The binder covers a patch of an actinomycete nitroreductase where helices, strands and loops meet, a surface mixing basic, polar and hydrophobic side chains. It is a 67-residue minibinder with two helices joined by a loop. All structures and outcomes here are computed rather than measured, so the effects on binding may be mistaken.

The target sequence: MNPLRPVAVRIGALPWLPRYSQPIIAVDKTIQRATRGKVTLLAIAGLPSLVLTVKGRKSGVPRSTPLLCVPHDGGWLVVGSNWGHPKAPSWAINLRAADQAQVLYDGHEHAVSVRIAEGDERARLWQVLLQTWPNYALYAKRTDRVLPVFVLTSLES

The starting binder: MLSEAEKALIELKEQKKELKELYDKWAKEHPEPNDDEDEISDEFDRMIFAMDVGINALEKEVEKEKQ

The two are predicted to dock like this:
């Protein structure tokens, strides 16, 4: 088990979330009930993850986001799926605008270059991604947008 | 006669449906999100991902119980 896996990825560990309007508070309560705490521990264990840091596209301010990843060829794959919603996740919009980002994986920080897989490469990597998270196939069916497959490669060891 | 895993699975799927509906309403209210709203948007994504991991684990447990 990765000892540096973000323990703060639980719903209740996001202290700024309750600061929003009454609908946000209602969502927070619903999520706490939905997870029952047990799902959080079970859900995160055993899947590879990283913390991505990339500058906000408008502000230039770095933002950090824990993500499912697939280690691949000495780098990492991440997918901007937003569970198949028509809107891309905000981190993916920022990452698409970035030349570089930072990855915290297995307790170590890496500066990475950012590339979007296309064509035959994307098709091959998609199969690799489905082996780790089959739900990507369900997400792709829900939307007309092509879910971006980001290839993150360490800039220097 | 539903096992504990089957009951949990049904409940988690219903809660995920409710969360997706809440996100849809929230996203309509914030069509051009600022940095703080981007954080909230990505929290919905992380929460739904966590629910899908839990659902997948429960589906495996239910399938195992039927063998």
């Amino acid at each position: 088990m990765n000892p540096l896996r973000p323990v703060a990825v639980r719903i209740g560990a996001l202290p700024w979330l309750p600061r929003y309007s009454q609908p946000i508070i209602a969502v927070d309560k619903t999520i706490q009930r939905a997870t029952r705490g047990k799902v959080t521990l079970l859900a995160i264990a055993g899947l590879p993850s990283l913390v991505l840091t990339v500058k906000g596209r408008k502000s230039g301010v770095p933002r950090s986001t824990p993500l499912l990843c697939v280690p691949h060829d000495g780098g990492w794959l991440v997918v901007g799926s937003n569970w198949g919603h028509p809107k891309a996740p905000s981190w993916a919009i920022n990452l698409r605008a970035a030349d570089q980002a930072q990855v915290l994986y297995d307790g170590h920080e890496h500066a990475v270059s950012v590339r979007i897989a296309e064509g035959d490469e994307r098709a091959r990597l998609w199969q690799v991604l489905l082996q780790t998270w089959p739900n990507y196939a369900l997400y792709a069916k829900r939307t007309d947008r092509v879910l971006p497959v980001f290839v993150l490669t360490s800039l220097e060891s | 006669m539903l096992s504990e895993a089957e009951k949990a699975l049904i409940e988690l799927k219903e809660q995920k449906k409710e969360l997706k509906e809440l996100y849809d309403k929230w996203a309509k209210e914030h069509p051009e999100p600022n940095d703080d709203e981007d954080e909230i948007s990505d929290e919905f994504d992380r929460m739904i991902f966590a629910m899908d991991v839990g659902i997948n684990a429960l589906e495996k447990e239910v399938e195992k119980e039927k063998q």

Each design is made from, and compared with, the best so far, called the parent. Substitutions are always in the binder.

We begin with E39Q, in the second helix, where the glutamate lies against target W16 and forms a salt bridge with target R63. The design scores below the parent. The binder shifts, and glutamine only grazes R63. Since the two side chains are nearly the same size, the missing charge is the likely cause.

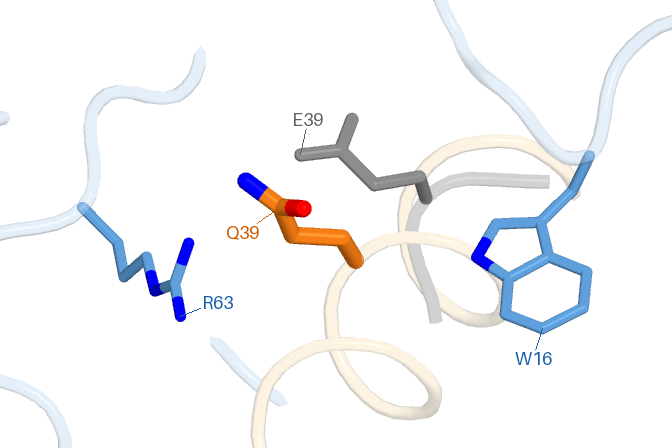
E39Q beside target W16 and R63, with the old side chain gray, the new one orange and the target's residues blue. Only one of the repeated predictions is pictured each time, with dashes for its possible hydrogen bonds; the description keeps to bonds found in a majority of the models.

E32L changes a glutamate in the binder's loop that just brushes target K58. Predicted affinity is far lower, and the binder cannot be placed with confidence. So light a contact hardly explains this, though an acid can attract a lysine at a distance and leucine cannot.

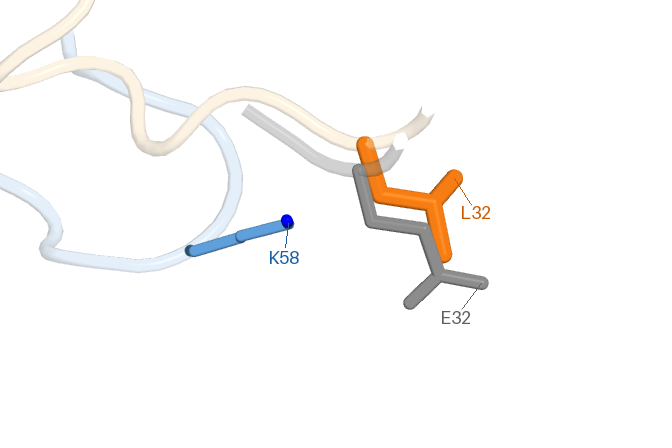
E32L near target K58, with the variant overlaid on the parent's pose.

E32D shortens the same glutamate near target K58 by one carbon. It scores below the parent. Yet in a shifted pose the aspartate makes both a salt bridge and a backbone hydrogen bond with K58. These contacts do not explain the drop, a reminder that local gains need not improve the whole complex.

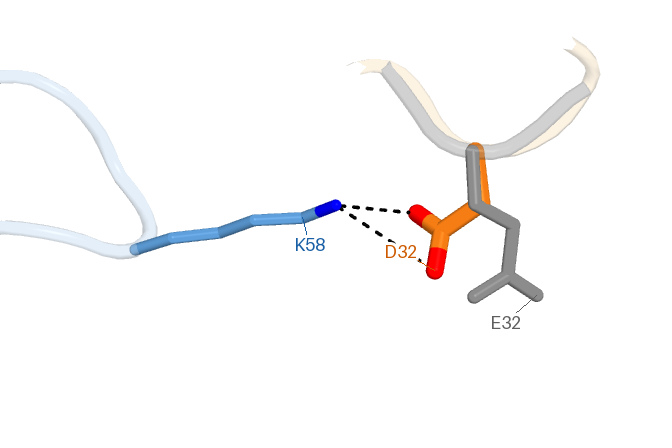
E32D and target K58, with the parent overlaid on the new pose.

With E32R, the acid beside target K58 becomes a base. This design falls far below the parent and has no dependable pose. Repulsion from the lysine is plausible: both substitutions that remove the negative charge fare worse than the one that keeps it.

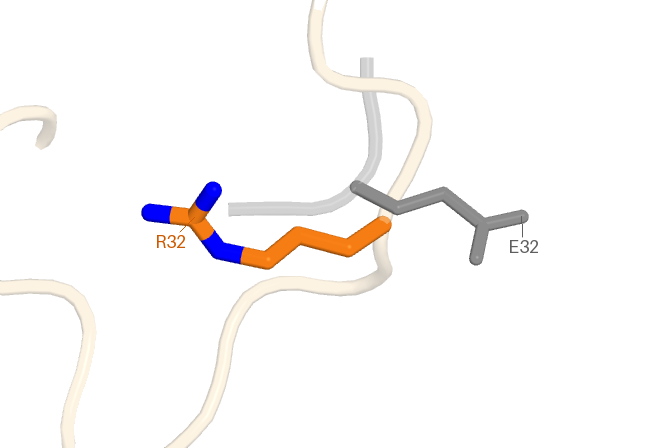
E32R, with no target residue close enough to be drawn.

D45M replaces a second-helix aspartate that rests against target N82. Predicted affinity drops sharply, and the binder's placement becomes uncertain. Methionine is longer and a poor hydrogen-bond partner, so it probably suits this polar spot badly.

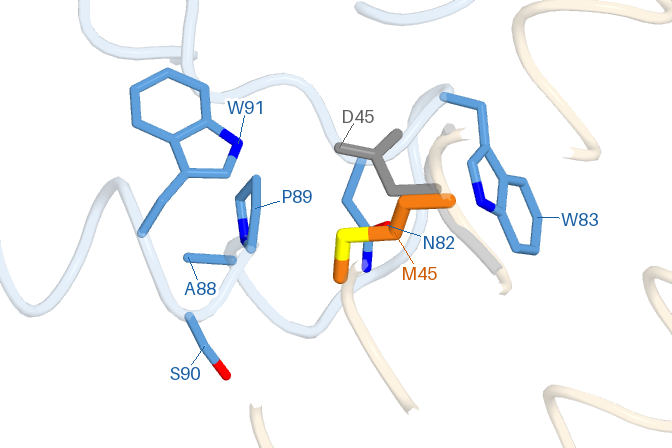
D45M overlaid on the parent's pose, among target N82, W83, S90 and W91.

One turn along, F49Q replaces a phenylalanine nestled against target L68 and W133. The result scores below the parent. The binder moves, and glutamine makes only glancing contact with L68, W133 and Y139 of the target. A flexible amide presumably covers this hydrophobic patch less well than a flat ring.

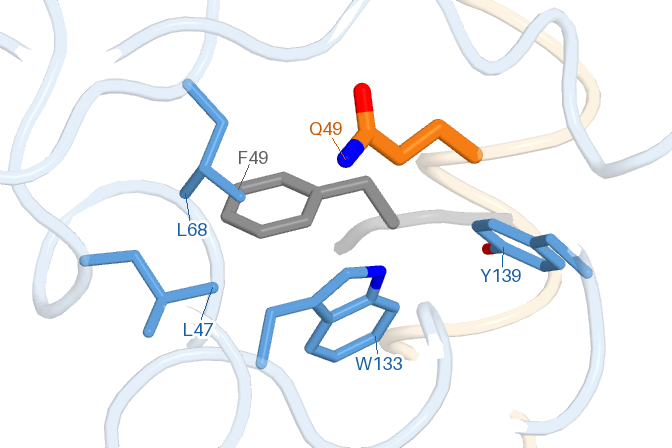
F49Q with target L47, L68, W133 and Y139.

The next design combines E18L, D35Y, M47E and N56Y. In the parent, E18 has no lasting target contact, M47 touches target I11, and D35 and N56 hydrogen-bond to target S59 and N135, respectively. Predicted affinity is much lower, with no reliable pose. Lost hydrogen bonds or a charge beside I11 could be responsible, but the substitutions cannot be judged separately.

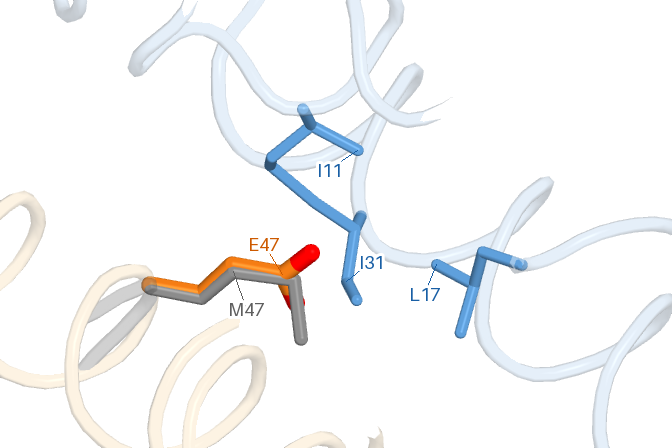
M47E overlaid on the parent's pose, near target I11, L17 and I31.

V53A trims a second-helix valine that sits against target W133. The design scores about level with the parent, which is retained. In a shifted pose, alanine still reaches W133 and also meets target I44, while binder L58 finds target I31. These new contacts may offset the smaller side chain.

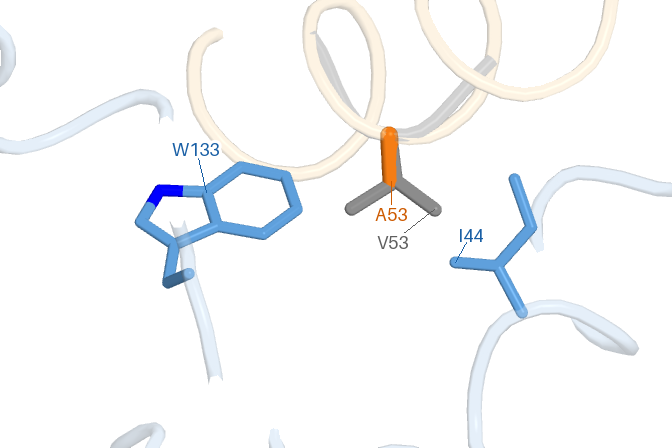
V53A with target I44 and W133, the parent overlaid on the new pose.

Q15W, D38E, E39K and D42Y arrive together. Q15 has no regular partner, but the three acids do: D38 pairs with target R57 and hydrogen-bonds to S90, E39 touches target W16 and pairs with R63, and D42 pairs with target R63 and bonds to the backbone of S90 and W91. The design scores far below the parent, and no convincing complex emerges. Removing two acids and adding a lysine opposite arginines is a likely cause, though no single substitution can be blamed.

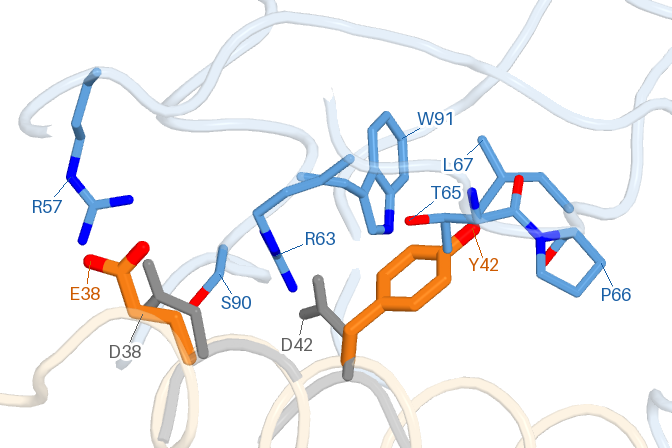
D42Y and D38E overlaid on the parent's pose, near target R57, R63, S90 and W91.

S41D alters a second-helix serine that skims target S90. Predicted affinity is higher, and this design becomes the parent. The pose adjusts, and the aspartate forms a salt bridge with target K87 and lies against S90, hydrogen-bonding to its side chain and backbone. Binder D45 also gains a hydrogen bond to target W91. A short acid seems well matched to this loop's positive charge and hydrogen-bond donors.

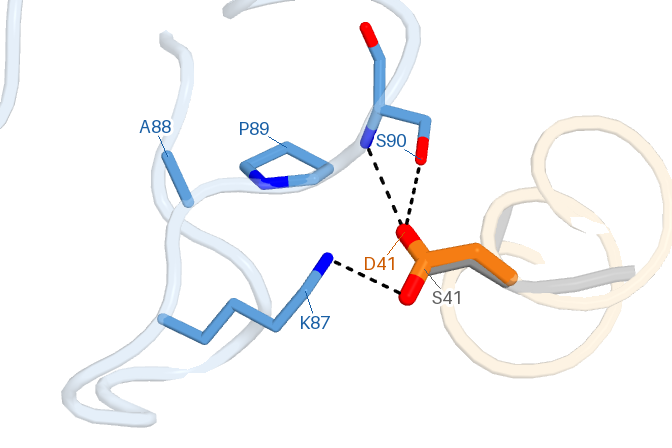
S41D beside target K87, A88, P89 and S90, with the parent overlaid on the new pose.

Onto that parent go W26F, D45N, R46W and M47A. W26, in the first helix, has no consistent target contact; D45, R46 and M47 now meet target W91, P66 and Y20, respectively. The combination scores above the parent, and all four substitutions are carried forward.

Binder W46 spreads over target L42, P66 and L67. N45 hydrogen-bonds to target N82 and W91, makes a backbone hydrogen bond with W83 and touches P89. Neither F26 nor A47 holds a contact. Elsewhere, V53 reaches target L47, while D42 loses its hold on target S90. Broader hydrophobic cover and richer hydrogen bonding may both help, but this design alone cannot divide the credit.

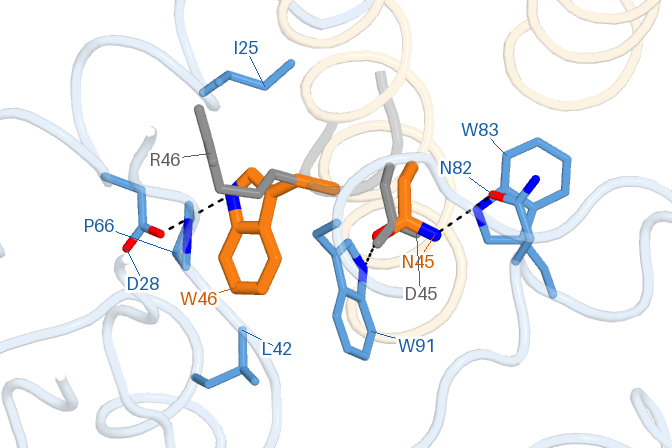
D45N and R46W with target L42, P66, N82, W83 and W91.

D41F puts a ring in place of the aspartate that engages target K87 and S90. Predicted affinity is far lower, and no trustworthy pose is found. Phenylalanine can make neither the salt bridge nor the side-chain hydrogen bonds, and it may crowd the loop.

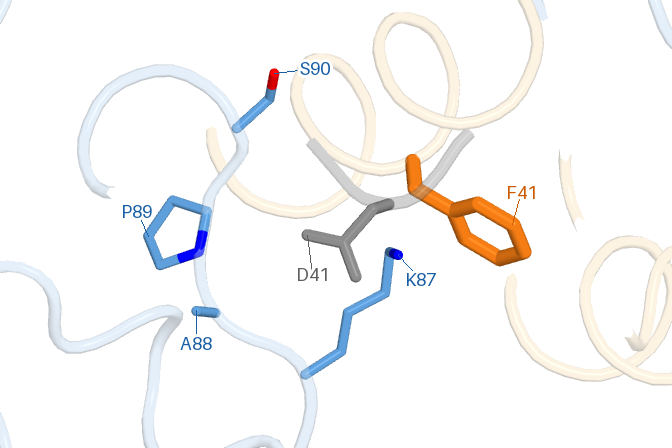
D41F beside target K87, A88, P89 and S90.

D41E instead lengthens that aspartate, keeping its charge near target K87 and S90. It scores below the parent. The salt bridge and one hydrogen bond to S90 survive, but the bond to the S90 backbone goes. Binder N45 also loses its contacts with target W83, P89 and W91, although V53 gains target I44. The extra carbon probably disturbs the close fit along this loop.

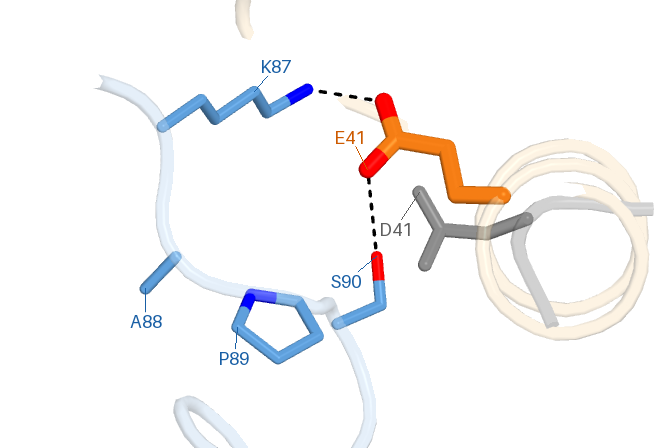
D41E beside target K87, A88, P89 and S90.

W46R restores the original arginine where tryptophan covers target L42, P66 and L67. Predicted affinity falls a long way. In a shifted pose, arginine retains only P66 of those three and brings its positive charge close to target R10. Binder N45 now rests against target W83 but loses its hydrogen bonds to W83 and W91. This lone reversal shows that W46 matters in this parent, probably because it covers hydrophobic surface without repelling R10.

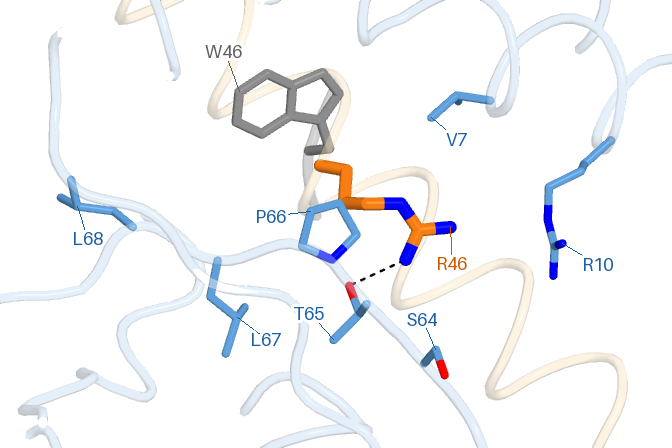
W46R with target R10, P66, L67 and L68.

A50L enlarges a second-helix alanine that scarcely reaches target L41. The design scores above the parent and takes its place. Leucine settles against target I44, and as the binder shifts, its first helix makes new contacts: Q15, L19 and L22 meet target T30, V27 and P23, respectively. The gain may come from both the larger hydrophobic side chain and this reseating.

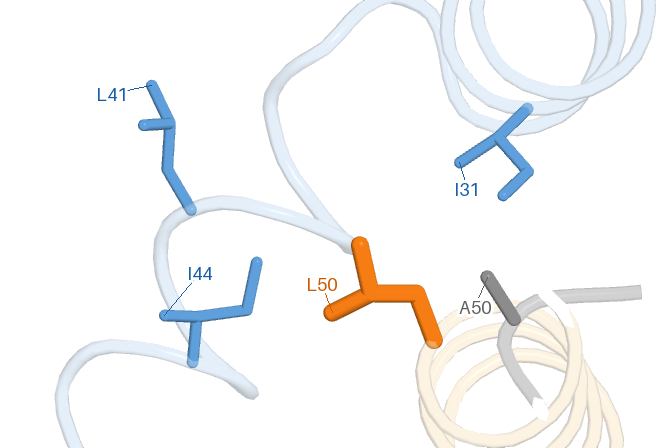
A50L among target I31, L41 and I44.

Q15Y, H30W, E39A and W46F are then made together. In the parent, Q15 touches target T30, H30 grazes target R19 and Y20, E39 now pairs with target R10, and W46 lies on target P66 and L67. Predicted affinity is much lower, so the parent stays. Y15 meets target A26, W30 and A39 just brush target K87 and R63, respectively, and F46 keeps only P66. Binder K20 and D38 gain contacts with target W83 and N94. The lost salt bridge and smaller ring are plausible causes, but neither is isolated.

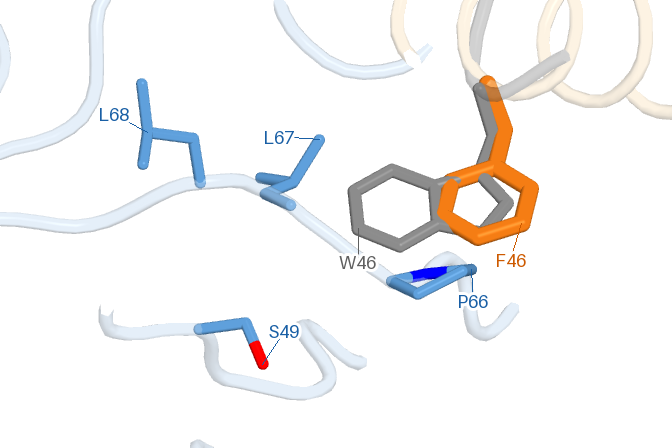
W46F with target S49, P66, L67 and L68.

The best design therefore carries W26F, S41D, D45N, R46W, M47A and A50L. It scores far above the starting binder, and its interface is predicted with confidence.

Its sequence: MLSEAEKALIELKEQKKELKELYDKFAKEHPEPNDDEDEIDDEFNWAIFLMDVGINALEKEVEKEKQ

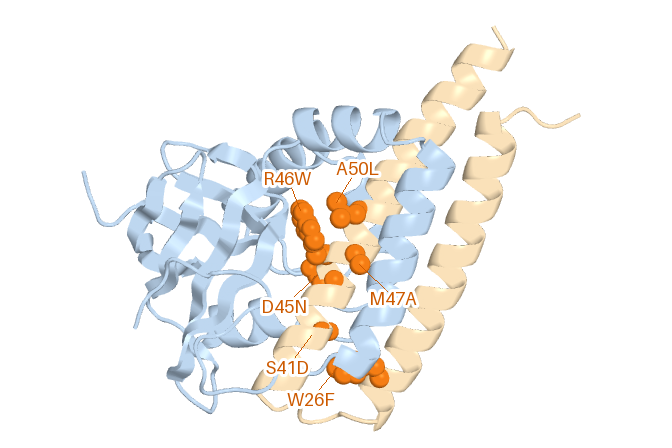
The whole final complex, with the target pale blue, the binder pale orange and side chains that differ from the start as orange spheres.

The predictions favor a binder whose second helix is acidic at one end and largely hydrophobic further along. Binder D38, E39 and D42 face target R57, R10 and R63, while position 41 prefers aspartate specifically, for target K87 and S90. Loop position 32 does best as glutamate. Position 45 appears to suit a short polar side chain near target N82 and W91, though asparagine was never tested alone.

Beyond these, the predictions favor tryptophan at 46 over target P66 and L67, phenylalanine at 49 against target L68 and W133, and leucine at 50 against target I44. Position 53 tolerates valine or alanine. They disfavor removing the charge at 32 or 39, placing arginine at 32 or 46, putting bulky hydrophobic side chains at 41 or 45, and trading the ring at 49 for a polar group.